The starting design was a 76-residue minibinder with three helices, set against an HxlR family transcriptional regulator from Actinomycetes.

Target sequence: MRRFDAIQEATGASRAILVARLRGLTQAGVLERVEYREPGARTRHEYRLTPAGRELQPVLTALMQWGDKHLASPAGPPLTVTHTDCGATVRATLRCEHGHVLPDTGRDLTVHHNREPKRHYRRPRISPASGMGPGFPLDCRRNSLAGFCD

Starting binder sequence: GPKERLLKILKLLAQSAIILLLMFFGDDDDEDLTDVIVDYGIMIAEFLGDLYKRISGEEIDDDFREFIEAARRRRQ

Folding the sequences together gives this model.
């Protein structure tokens, strides 16, 4: 669902409130407002997920999954999300950058503090690595923050 | 610090839950599915909004509450 009028119909929100919500999400980088024009028509707008916005899908899926399991209602889960190809229920899990699916226990996780110790005597001298080309952190060097055991 | 980062995440998720679920799973031609998605979105938004209030001591904003109340009234 992408159109303003469809979202307004679904939510019952006033125009002013929905405009404020969509603008806030656009300013946060979750959505982008996209103009398009068909031949012979006026320019129109729709809202699309950014890459950052798409990354919130597994976050919300994990919340739904946890709530369905631990906060059960008498009517059962209100939604089931399945994989289109095989029909299996979708489950949010952790995966490292090498593709290993990690257990829910968190036992295979190590947490690293990425900040140098601060001293009131002096600061370590580190050359800035800014301006490096393609080589942004795309791997597991920073590790997941989910380092809890048991 | 870490508390402020957590509050920003909770606020963003709470403010976005209904709209994001509609964008992820919504179908303009399936009114029953849309209604269930909105109901679930309300539950998530209220849970996260309550958590935000418990941690910060403050409400997210008046527009958030009005948005949730509008969605709740339409679903009744």
């Amino acid at each position: 669902m992408r159109r303003f009028d469809a979202i307004q119909e679904a939510t019952g929100a006033s125009r002013a409130i929905l405009v404020a919500r969509l603008r806030g999400l656009t300013q946060a980088g979750v959505l982008e407002r996209v103009e398009y024009r068909e031949p012979g028509a006026r320019t129109r707008h729709e809202y699309r997920l950014t890459p950052a916005g798409r990354e919130l899908q597994p976050v919300l899926t994990a919340l739904m999954q946890w709530g369905d399991k631990h906060l059960a209602s008498p009517a059962g889960p209100p939604l089931t999300v399945t994989h289109t190809d095989c029909g299996a229920t979708v489950r949010a899990t952790l995966r490292c950058e090498h593709g290993h699916v990690l257990p829910d226990t968190g036992r295979d996780l190590t947490v690293h503090h990425n900040r140098e110790p601060k001293r009131h005597y002096r600061r370590p001298r580190i050359s800035p690595a800014s301006g490096m080309g393609p080589g942004f952190p795309l791997d597991c060097r920073r590790n997941s923050l989910a380092g809890f055991c048991d | 610090g870490p508390k402020e980062r957590l509050l920003k995440i909770l606020k963003l998720l709470a403010q976005s839950a209904i709209i994001l679920l509609l964008m992820f799973f919504g179908d303009d031609d399936d009114e029953d599915l849309t209604d269930v998605i909105v109901d679930y979105g309300i539950m998530i938004a209220e849970f996260l909004g309550d958590l935000y209030k418990r941690i910060s001591g403050e409400e997210i904003d008046d527009d958030f509450r009005e948005f949730i109340e509008a969605a709740r009234r339409r679903r009744q």

The binder's first helix laid nonpolar side chains against target residues including L25, L49, L56 and L60. Its second reached target A10, M64 and L79, and its third lay along target E9 to R21. All structures and changes in binding were computed, and none was confirmed by experiment.

## Variant 1: position 63

The mutation was D to E at position 63, a binder loop residue that grazed target I17, A20 and R21. With the starting design as the baseline, predicted affinity held level. Glutamate grazed the same three residues, so its extra methylene apparently found no use.

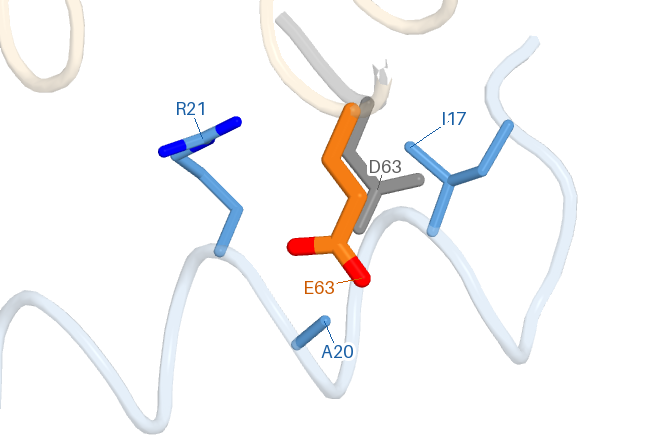
D to E at position 63 near target I17, A20 and R21, with the old side chain gray, the new one orange and target residues blue. These views use one predicted model apiece and draw its polar contacts as dashes; the text goes by what most predictions agree on, which may be fewer bonds.

## Variant 2: position 24

F to M at position 24 replaced a first-helix ring that lay against target L49, L56, Q57 and L60. According to the prediction, the variant bound no differently from the current lead, still the starting design. Methionine kept only Q57, suggesting that the ring's broad contact was dispensable.

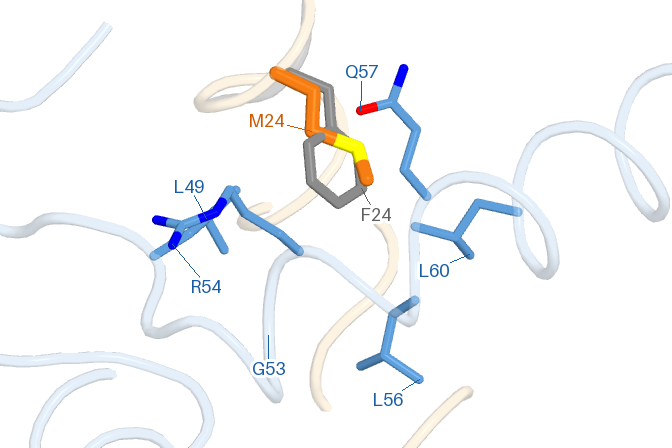
F to M at position 24, with target L49, L56, Q57 and L60.

## Variant 3: position 67

F to R at position 67 removed a third-helix ring resting on target T11, A13, I17 and R21. Computed affinity was similar to the current lead's. Arginine retained only I17, while new backbone hydrogen bonds elsewhere, to target R2 and R21, may have compensated.

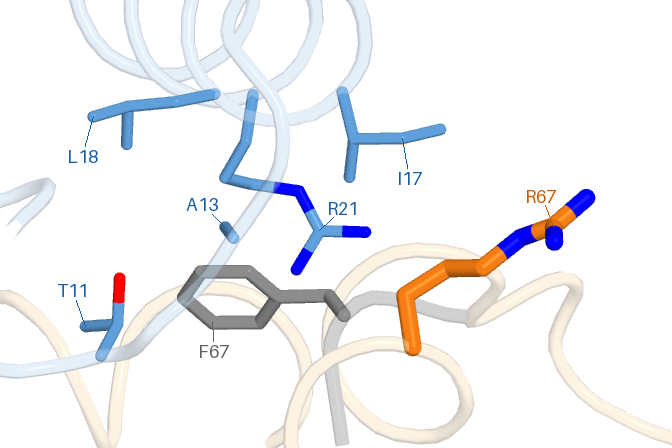
F to R at position 67, with target T11, A13, I17 and R21.

## Variant 4: positions 22 and 70

L to M at position 22 came with A to E at position 70. The leucine had touched target M1 and A10, and the alanine target A13. By the model's reckoning, this was as good a binder as the current lead. Methionine met target I7 and A10, and glutamate hydrogen-bonded to target S14. Losses nearby, including binder A71's backbone bond to target T11, may have offset those gains.

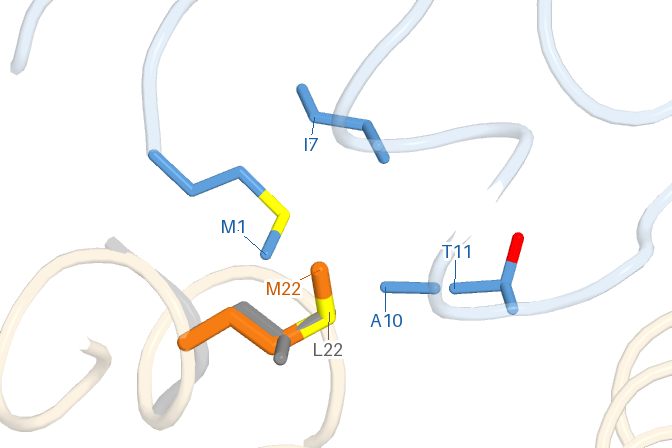
L to M at position 22, with target M1, I7 and A10.

## Variant 5: positions 19 and 61

I to T at position 19 was paired with D to L at position 61. The isoleucine had nestled against target L22 and L25, and the aspartate had formed a salt bridge with target R21. Relative to the current lead, the pair lowered predicted affinity. The smaller, more polar threonine kept only L25, and leucine found no lasting partner. Either the lost packing or the lost charge pair could have been responsible.

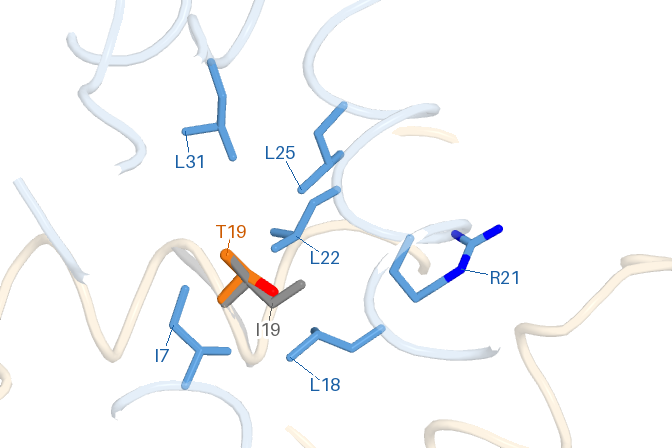
I to T at position 19, with target R21, L22 and L25.

## Variant 6: positions 13 and 66

L to I at position 13 and E to Y at position 66 altered residues touching target V59 and I17, respectively. The variant was predicted to bind much like the current lead. Both new side chains only brushed the target, so the original contacts probably contributed little.

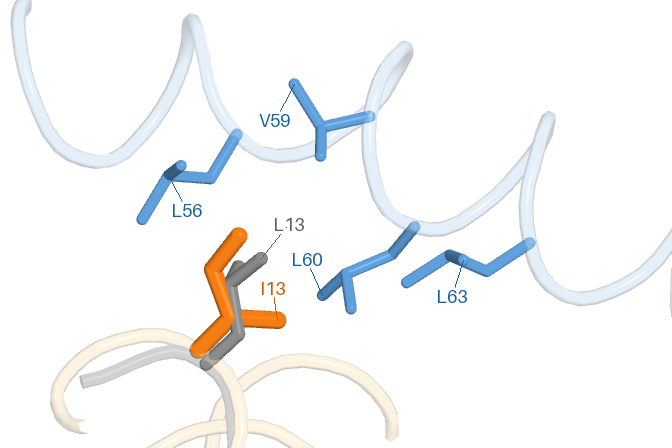
L to I at position 13, with target L56, V59, L60 and L63.

## Variant 7: position 67

F to Y at position 67 added a hydroxyl to the ring lying on target T11, A13, I17 and R21. Modelled affinity was comparable to the current lead's. Tyrosine kept all but T11 and formed no hydrogen bond with the target, so the hydroxyl seemed to add nothing.

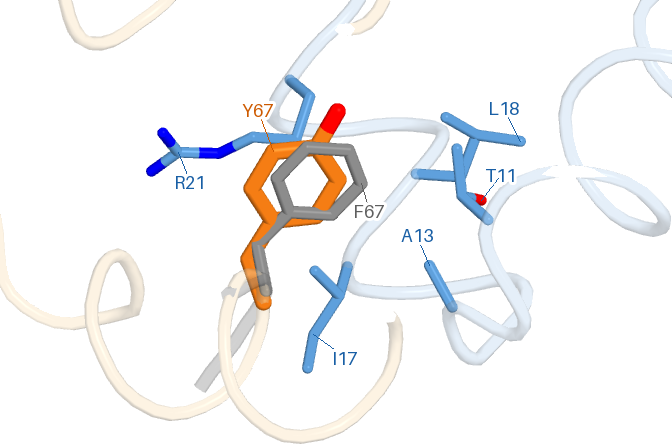
F to Y at position 67, with target T11, A13, I17 and R21.

## Variant 8: positions 25 and 28

F to Y at position 25 was combined with D to P at position 28. The phenylalanine, in the first helix, had touched target V81, and the aspartate, in the following loop, had paired with target R3. By the model's reckoning, this was a stronger binder, and it became the current lead, carrying both mutations forward.

Tyrosine kept V81, leaned on target Q57 and hydrogen-bonded to both Q57 and target T61. Proline exchanged the salt bridge for contact with target M1. A hydroxyl with polar partners was a plausible source of the gain, as was a stiffer loop, but the two were not separated.

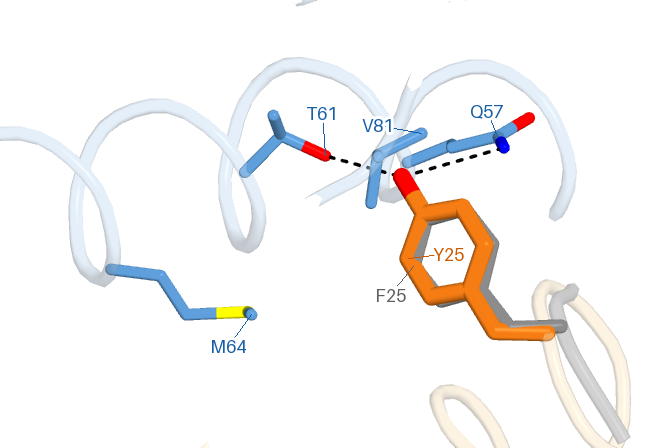
F to Y at position 25, with target Q57, T61, M64 and V81.

## Variant 9: positions 18 and 25

I to F at position 18 accompanied Y to F at position 25. The isoleucine had skimmed target T11, while the tyrosine had bonded to target Q57 and T61. Against the current lead, the pair reduced computed affinity. Binder F18 still only skimmed T11, and binder F25 rested on target M64 and V81 without either hydrogen bond. This fitted a useful role for the hydroxyl, although the added bulk at position 18 could also have mattered.

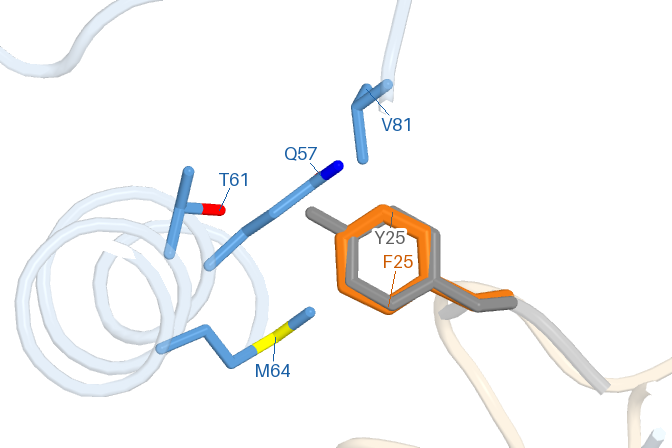
Y to F at position 25, with target Q57, T61, M64 and V81.

## Variant 10: position 40

Y to F at position 40 changed a second-helix residue that hydrogen-bonded to target D68 and the M64 backbone, and touched target M64, P78 and L79. According to the prediction, binding matched the current lead's. Phenylalanine lay against M64 and D68 with neither bond. Hydrogen bonds can merely repay the cost of shedding water, and a new salt bridge from binder D63 to target R21 may also have compensated.

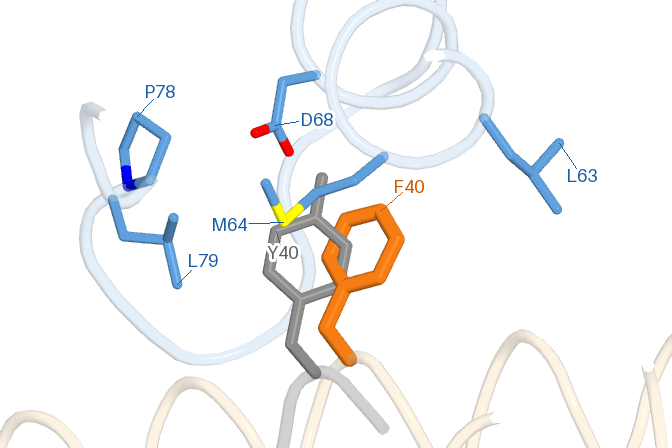
Y to F at position 40, with target M64, D68, P78 and L79.

## Variant 11: position 66

E to D at position 66 shortened a third-helix side chain touching target I17. Predicted affinity remained close to the current lead's. Aspartate still reached I17, and with tyrosine also tolerated earlier, the position appeared undemanding.

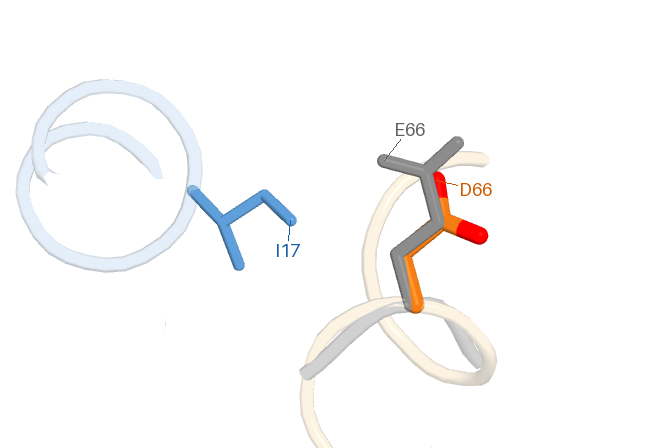
E to D at position 66, with target I17.

## Variant 12: position 67

F to L at position 67 took the ring away from target T11, A13, I17 and R21. The model rated this as good a binder as the current lead. Leucine touched only T11. Since arginine and tyrosine had also been accepted, this patch seemed to require no particular side chain.

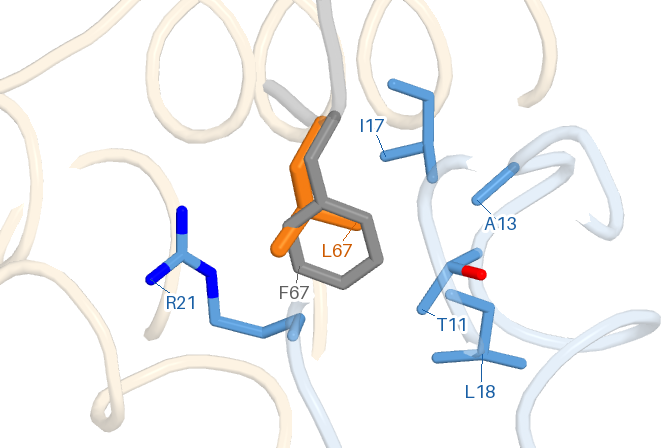
F to L at position 67, with target T11, A13, I17 and R21.

## Variant 13: position 18

I to N at position 18 made a first-helix residue polar where it skimmed target T11. The mutation kept predicted affinity at the current lead's level. Asparagine was equally peripheral, which probably explained why its polarity mattered little.

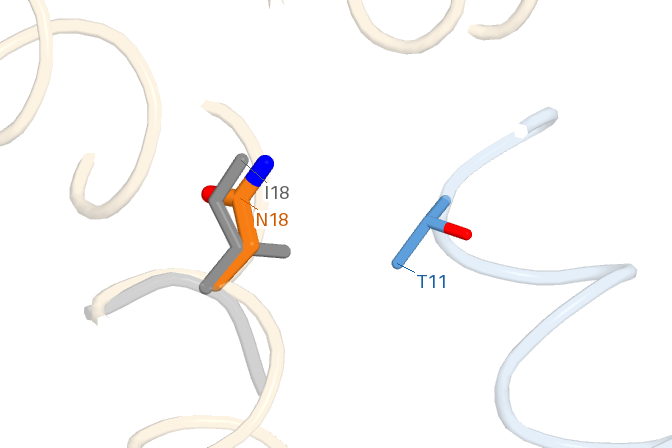
I to N at position 18, with target T11.

## Variant 14: positions 13 and 70

L to Q at position 13 and A to M at position 70 replaced residues touching target V59 and A13, respectively. The variant was predicted to bind no differently from the current lead. Glutamine made only glancing contact, while methionine spread across target A13, S14 and I17. The effects may have cancelled, or both been small.

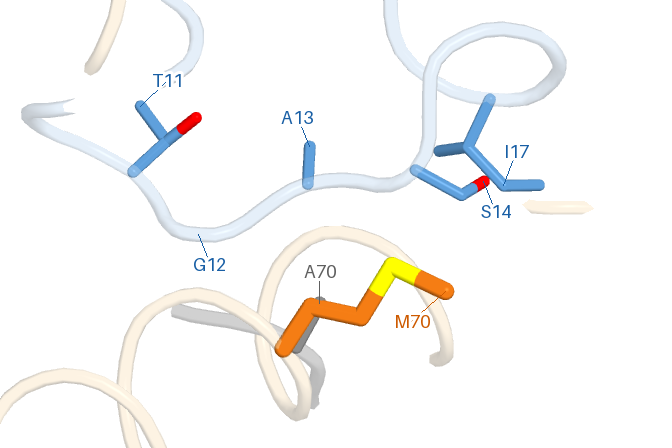
A to M at position 70, with target A13, S14 and I17.

## Variant 15: position 34

T to I at position 34 altered a second-helix residue resting on target A10. Computed affinity was similar to the current lead's. Isoleucine additionally reached target M1, but binder V38 left target A10 and binder Y25 lost its bond to target T61, perhaps erasing any benefit.

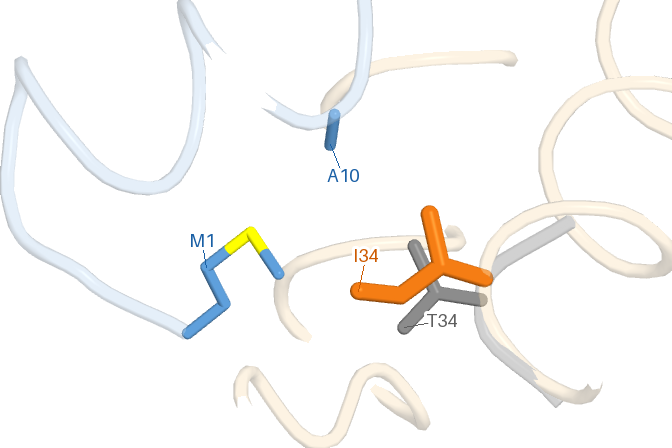
T to I at position 34, with target M1 and A10.

## Variant 16: position 16

S to G at position 16 removed a first-helix side chain that sat against target L25. By the model's reckoning, the variant was a stronger binder, and it became the current lead.

Glycine itself hardly met L25. Elsewhere, binder L13 gained target L60, binder M23 regained target L49 and binder D63 paired with target R21, while binder L20 lost target V30 and L56. Removing a polar group beside a leucine may have let the helix settle more favorably, despite glycine's usual cost to helices, but the contacts did not establish the cause.

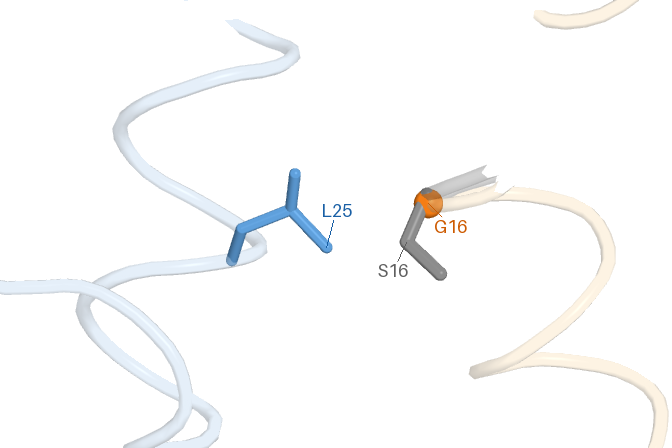
S to G at position 16, with target L25.

## What the predictions favored

The best design carried S to G at position 16, F to Y at position 25 and D to P at position 28. It was predicted to bind far better than the start, with a confidently modelled interface.

Final binder sequence: GPKERLLKILKLLAQGAIILLLMFYGDPDDEDLTDVIVDYGIMIAEFLGDLYKRISGEEIDDDFREFIEAARRRRQ

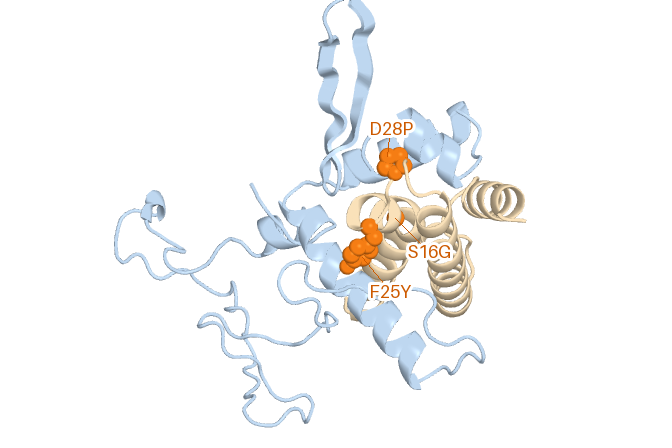
The final complex, with the target pale blue, the binder pale orange and side chains that differ from the start as orange spheres.

The predictions favored a largely nonpolar first helix, with binder I19 against target L22 and L25, and glycine over serine at position 16. Binder L12, L20, L21 and M23 completed that face but were never varied. At its end, they favored tyrosine at position 25, reaching target Q57 and T61, together with proline at position 28. Binder D61 supplied an acidic partner for target R21.

Binder positions 13, 22, 24, 34, 40, 63, 66, 67 and 70 accepted the substitutions tried, and added contacts there brought no predicted gain. The combinations to avoid were a polar residue at position 19 with loss of the acid at 61, and a bulky ring at position 18 with loss of the hydroxyl at 25.